Client: The target is a bacterial hydantoin racemase: MRILVTNCNTTEAMTKEIEAGARAAASPGTEILARTPGWGPESAEGWLDSFLSAAAVLDLLRGLTEDAESFDAVVLAGFGEHGREGARELLDVPVVDITEAAAHLACLLGRRYGVVTTLDRTCGLIEDSLHTAGVARNCVAVVGAGLGVLELDDERRTESALLTAARRVRDAGAEVLVLGCAGMTGLDRRISTMLDIPVVDGVAAAVRLAESLVALKLTTSRAGSYARPLEKKRTWPSG

The starting minibinder is: GPKSAAERAQEHSELQAKYALEFMEDHPELRPDLLADLVASGDKVAMALVKDFYEENREGILSNAPPDMAKLIEDGFDAL

The predicted pose of the binder on its target:
Amino acid sequence: MRILVTNCNTTEAMTKEIEAGARAAASPGTEILARTPGWGPESAEGWLDSFLSAAAVLDLLRGLTEDAESFDAVVLAGFGEHGREGARELLDVPVVDITEAAAHLACLLGRRYGVVTTLDRTCGLIEDSLHTAGVARNCVAVVGAGLGVLELDDERRTESALLTAARRVRDAGAEVLVLGCAGMTGLDRRISTMLDIPVVDGVAAAVRLAESLVALKLTTSRAGSYARPLEKKRTWPSG
Amino acid sequence: GPKSAAERAQEHSELQAKYALEFMEDHPELRPDLLADLVASGDKVAMALVKDFYEENREGILSNAPPDMAKLIEDGFDAL
Repeated sequence: MRILVTNCNTTEAMTKEIEAGARAAASPGTEILARTPGWGPESAEGWLDSFLSAAAVLDLLRGLTEDAESFDAVVLAGFGEHGREGARELLDVPVVDITEAAAHLACLLGRRYGVVTTLDRTCGLIEDSLHTAGVARNCVAVVGAGLGVLELDDERRTESALLTAARRVRDAGAEVLVLGCAGMTGLDRRISTMLDIPVVDGVAAAVRLAESLVALKLTTSRAGSYARPLEKKRTWPSG
Repeated sequence: GPKSAAERAQEHSELQAKYALEFMEDHPELRPDLLADLVASGDKVAMALVKDFYEENREGILSNAPPDMAKLIEDGFDAL
């Protein structure tokens, strides 16, 4: 099968990290197709960025469907909300984002989970995304590590901040941890071992759930909330 | 054959000690917290594996911890 994995921001280096994580998680015979939005913010760090990212992701997905590109599912690789609901209206294939995917898997592993994200200012939009997904009641905390998305190049600072935030989430009663940062090779395993709780990687979770939906021949319901968009004129930035 | 439950527990304790030592080497500010976590876990295998590190850095670790945490760490390793 072919799974399209979209970044929510315009930073190509992050798309390559997301692609690598998706390929590592994918089953044999699954092809990963990674894409970067053609416009929008270089990092998604708040509500303004979230709305712009959502529009840019939807514009990208619309363009791909018009160009007759073939894929069996879509993964939205932005933590929080970056067009998930609109993509489900637009596309005939399953759409999974990394936030809901990680939260759903965490709910299979423990009664309570917690989320570590990079910035405190994104906690509210992550909480809203979990609420929309119907898994917020099992989340005991969403904690920011105090790291900007572009600051993740300092490996030692990143590790210290993420481990500190992860310990706060565990101490709040989390039995499972969701890490809201992509591309940290081996850090999730090390934190999981240190804290003696499972850690769920969002990209890996989303790829595996997307594969499961495709394998089960399941897709988005058109019976209500995700009915096809009504015919009308829309002006798109990419044309 | 498959590993026994005892073999898996031993391997987990060894990995936990390995990663704790790596984190404490790279992040001196986290040493009291991570040692307190090991003591609170009750994992005597992991504690034994980090004991030399604790003894070599004992004064600095205990002086930089809140009093309750310092007591937890000291009592835990003294009882080992």

Consultant: All structures and binding effects discussed here are predicted, not measured.

Client: What is the impact of the binder replacements L15->S and H27->S? L15 rests against target T193, while loop residue H27 touches R156 and S160 and hydrogen-bonds to E159.

Consultant: Predicted binding strength decreases sharply, so the starting design remains the parent sequence. No reliable pose emerges; serines may be too small to cover those surfaces.

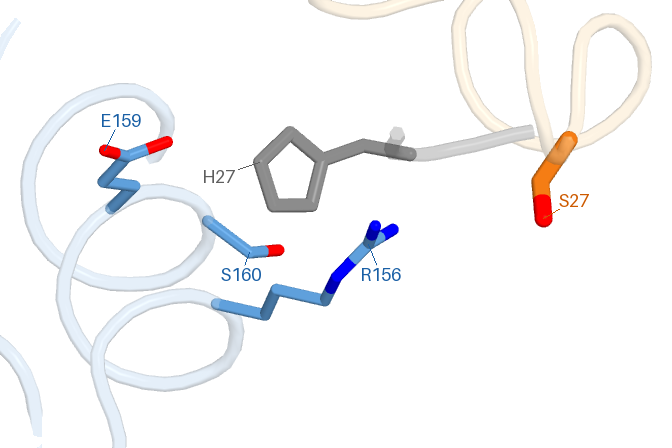
H27->S overlaid on the parent pose near target R156, E159 and S160, with the old side chain gray, the new orange and target residues blue. Here and below, any dashes link polar atoms that lie close in one sampled model; the discussion ignores those that don't recur across predictions.

Client: In binder helix 1, Y19 touches target R190, T193 and M194, and D26 salt-bridges R156 near the like-charged E159. Does Y19->H with D26->L bind more poorly, as my colleague thinks?

Consultant: Yes, predictions make it far poorer. Its placement is uncertain, but losing tyrosine's broad ring and a salt bridge may outweigh any relief from repulsion.

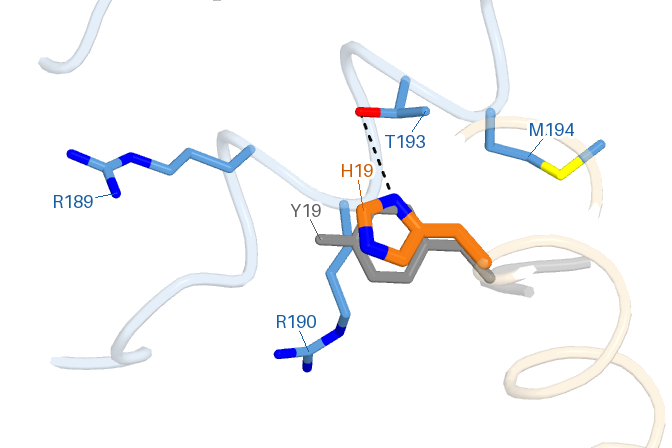
Y19->H beside target R190, T193 and M194.

Client: What happens with H27->R and L30->K? H27 meets target R156, E159 and S160; L30, in helix 2, meets S160 and L163.

Consultant: Binding likely goes far down, with no dependable pose. Arginine might repel target R156, and lysine may suit the nonpolar L163 poorly.

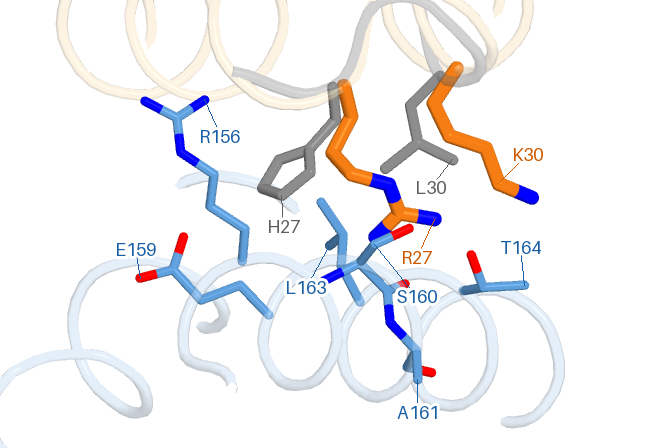
H27->R and L30->K overlaid near target R156, E159, S160 and L163.

Client: Is D26->K with D37->I stronger or weaker? D26 pairs with target R156, and D37, in helix 2, with R167 and R170.

Consultant: Weaker, by prediction. The new contacts are unresolved, but removing acids that face arginines plausibly costs attraction.

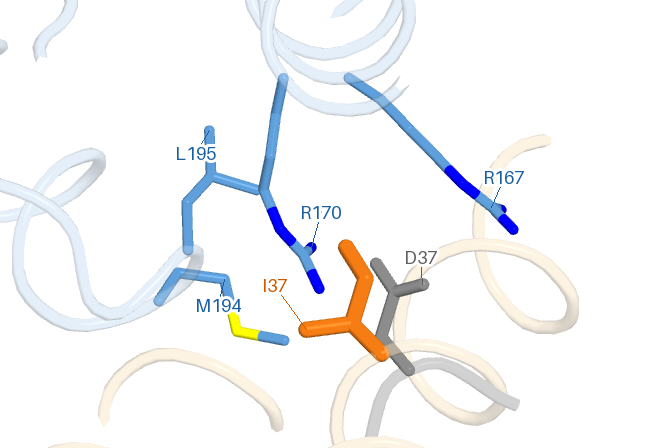
D37->I beside target R167 and R170.

Client: How do E29->D and D37->N affect binding? E29, in helix 2, hydrogen-bonds to target S160, and D37 bridges R167 and R170.

Consultant: Computed binding strength decreases greatly, without a settled pose. Aspartate may fall short of the serine, and asparagine lacks the charge for salt bridges.

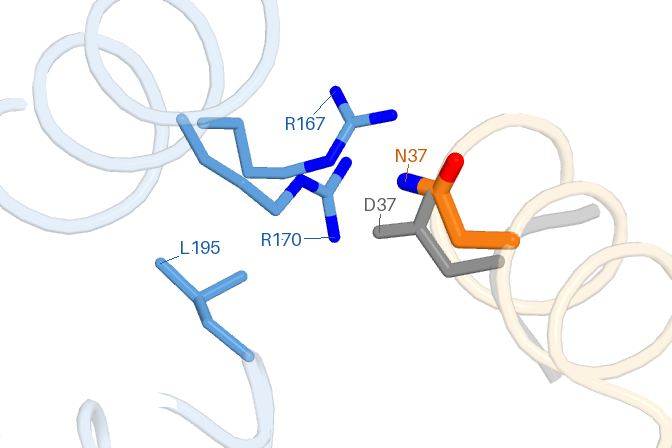
D37->N overlaid near target R167 and R170.

Client: In helix 1, H12 touches target T193 and hydrogen-bonds to D196, while Y19 covers R190, T193 and M194. Is my colleague justified in expecting poorer binding from H12->R with Y19->F?

Consultant: Yes, modelled binding is much poorer. Tyrosine's hydroxyl might matter, but with paired replacements and no trustworthy pose, the cause stays open.

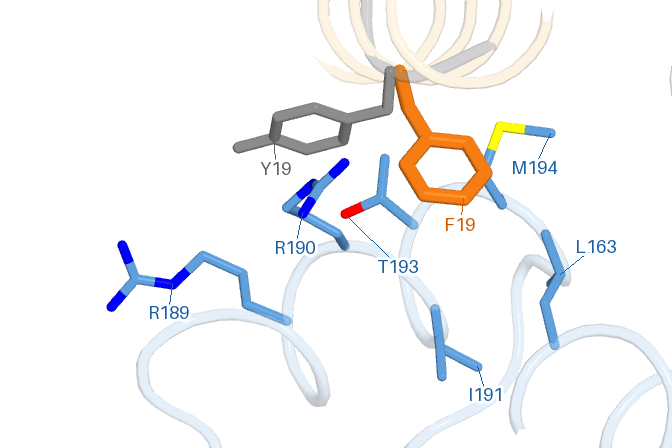
Y19->F overlaid near target R190, T193 and M194.

Client: What happens with A20->S and D37->L? A20, in helix 1, sits against target M194, and D37 pairs with R167 and R170.

Consultant: Binding likely drops steeply. The candidate has no clear placement, but it seems to put a polar group against methionine and a greasy one against charges.

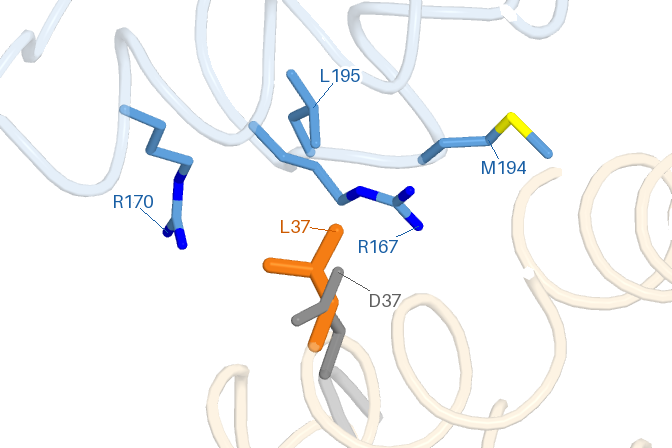
D37->L beside target R167, R170, M194 and L195.

Client: Is E22->F with F23->M stronger or weaker? In helix 1, E22 salt-bridges target R190, and F23 nestles among L163, L187, R190 and M194.

Consultant: Much weaker in the predictions, with uncertain geometry. Losing both a charge pair and a ring that fills a largely hydrophobic patch could explain it.

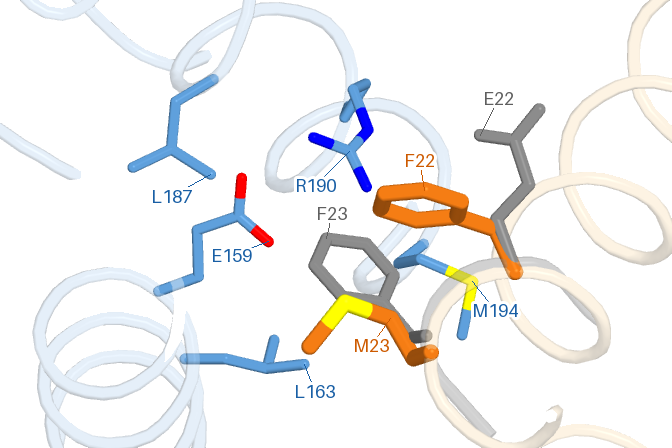
E22->F and F23->M overlaid near target L163, L187, R190 and M194.

Client: Identify the impact of F23->Y and L34->W. F23 occupies that same patch, and L34, in helix 2, touches target L163 and M194.

Consultant: Expected binding strength decreases substantially. No convincing pose appears; perhaps the patch cannot accommodate the added hydroxyl and bulk.

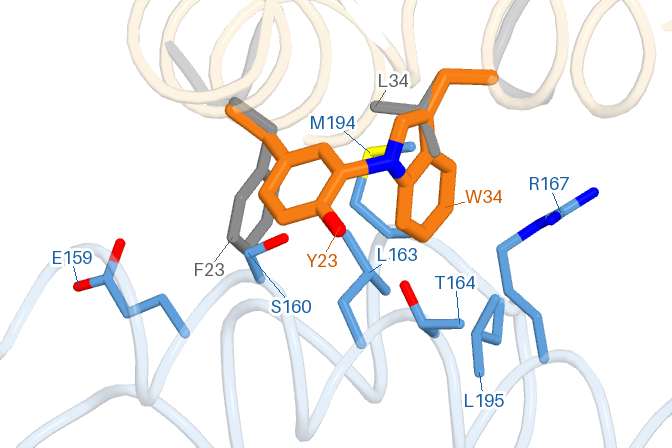
F23->Y and L34->W overlaid near target L163 and M194.

Client: In helix 2, D33 lies against target R167 and salt-bridges it, while D37 bridges R167 and R170. My colleague suspects D33->T with D37->K binds more poorly. Your opinion?

Consultant: The predictions agree, by a wide margin. Contacts cannot be assigned, but both acids are gone and lysine probably repels the arginines.

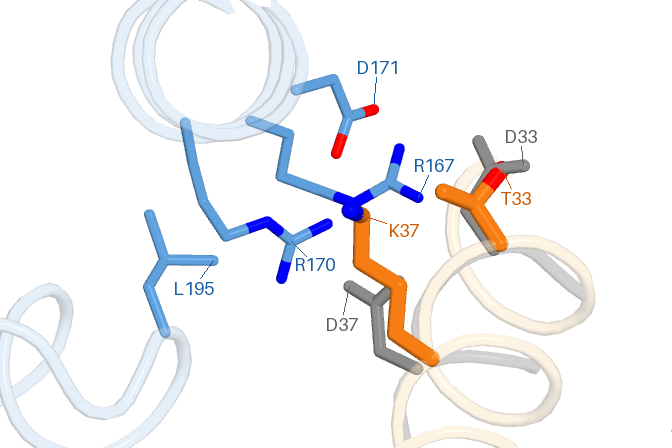
D33->T and D37->K overlaid near target R167 and R170.

Client: What happens with L30->V and D33->E? L30 touches target S160 and L163, and D33 pairs with R167.

Consultant: Binding likely goes down, leaving the starting design as the parent sequence. The pose is unreliable, but both replacements preserve chemical character, so length and shape may matter.

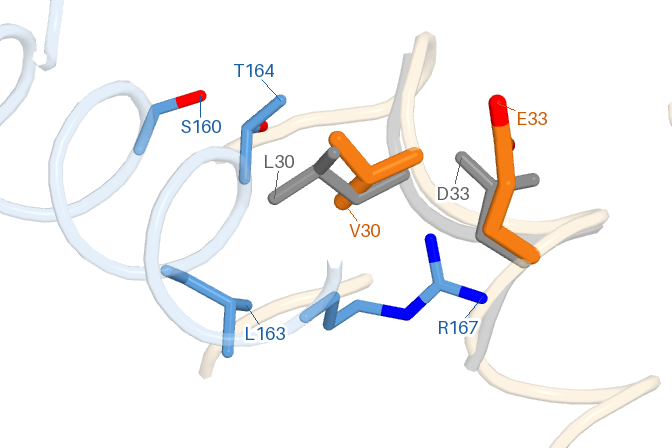
L30->V and D33->E beside target S160, L163 and R167.

Client: Is H12->R with A20->Y stronger or weaker? H12 contacts target T193 and D196, and A20 touches M194.

Consultant: Stronger, as modelled, and this candidate becomes the parent sequence. Y20 lies against target M194 and hydrogen-bonds to its backbone, while R12 makes no lasting contact. Binder Q16 loses its bond to that backbone, and L30 loosens from target L163. Tyrosine's reach plausibly helps, though neither replacement is tested alone.

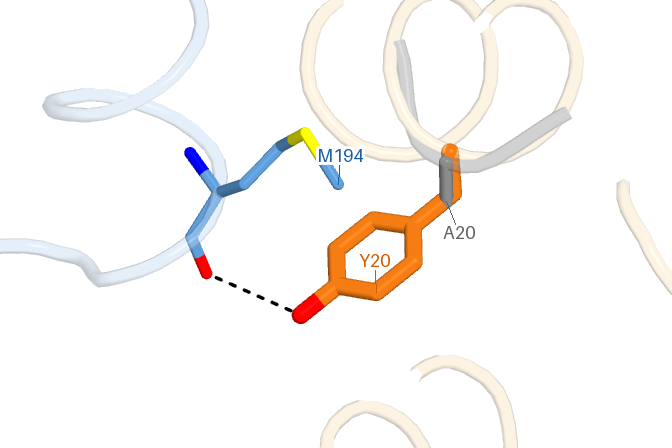
A20->Y beside target M194.

Client: What is the impact of Y19->R and H27->D? Y19 covers target R190, T193 and M194; H27 touches R156 and S160 and hydrogen-bonds to E159.

Consultant: Predicted binding strength falls far below that of the new parent sequence. No firm pose results, but each replacement could meet a like charge, at target R190 and E159 respectively.

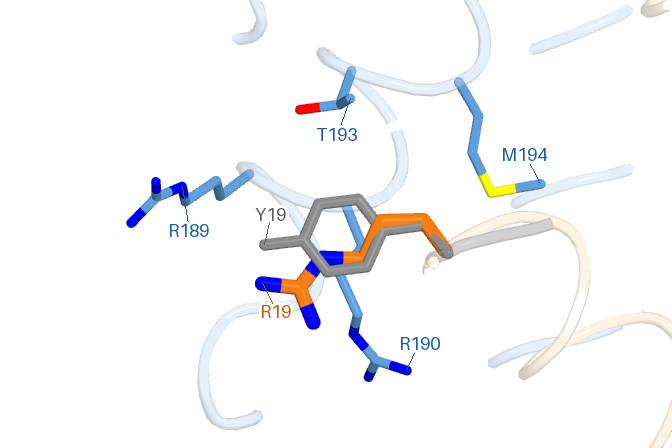
Y19->R overlaid near target R189, R190, T193 and M194.

Client: Q16, in helix 1, touches target T193 and hydrogen-bonds to its backbone; S63, in helix 3, has no consistent target contact. Does Q16->K with S63->E bind more poorly, as my colleague thinks?

Consultant: No, it is predicted to bind far more strongly and becomes the parent sequence. K16 still touches target T193 and trades the hydrogen bond for a salt bridge with D196, while E63 stays unengaged. Binder F23 gains contact with target E159, and binder L15 leaves T193. The salt bridge is a plausible cause, though E63 could contribute indirectly.

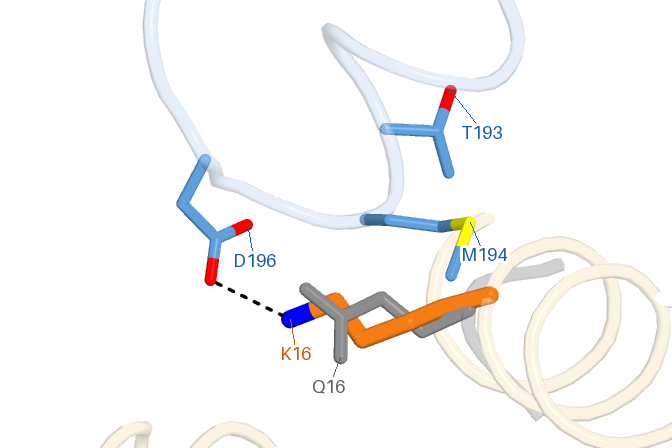
Q16->K beside target T193, M194 and D196.

Client: What happens with L30->Q and D37->A? L30 now only grazes target S160, L163 and T164, and D37 still bridges R167 and R170.

Consultant: Binding likely falls sharply, so the parent sequence stays. Q30 hydrogen-bonds to target S160 and T164, but A37 merely brushes R167. Binder D33 and L34 also lose their packing against target R167 and M194, respectively. The new bonds apparently cannot offset the lost salt bridges and packing.

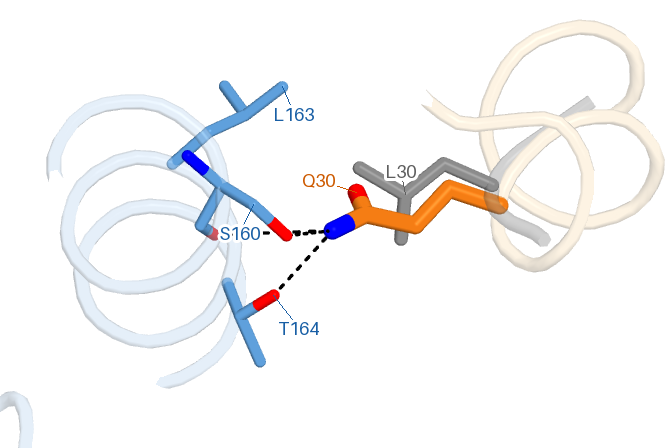
L30->Q beside target S160, L163 and T164.

Client: Which design is best overall?

Consultant: The one carrying H12->R, Q16->K, A20->Y and S63->E, predicted to bind far better than the start through a confidently modelled interface: GPKSAAERAQERSELKAKYYLEFMEDHPELRPDLLADLVASGDKVAMALVKDFYEENREGILENAPPDMAKLIEDGFDAL

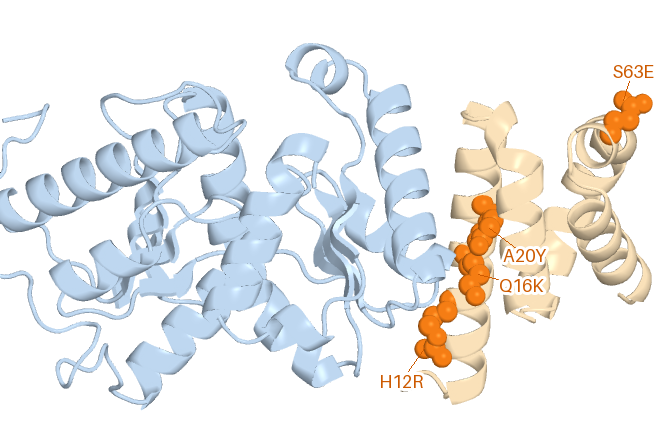
The final complex, with the target pale blue, the binder pale orange and side chains differing from the start as orange spheres.

Client: What does this target want from a binder?

Consultant: The predictions favor an aromatic and hydrophobic center: binder Y19, Y20, F23 and L34 around target M194, with F23 and L34 also covering L163, and Y20 bonding to the backbone. Around it they favor complementary charges: binder K16 for target D196, E22 for R190, D33 for R167, and D37 for R167 and R170. Binder H27 and E29 supply polar side chains beside target S160.

They disfavor removing those acids, confronting like charges, or remodelling binder positions 19, 23 and 34. Every candidate replacing D37 fares worse, but replacements always come in pairs, so each position's importance remains an inference.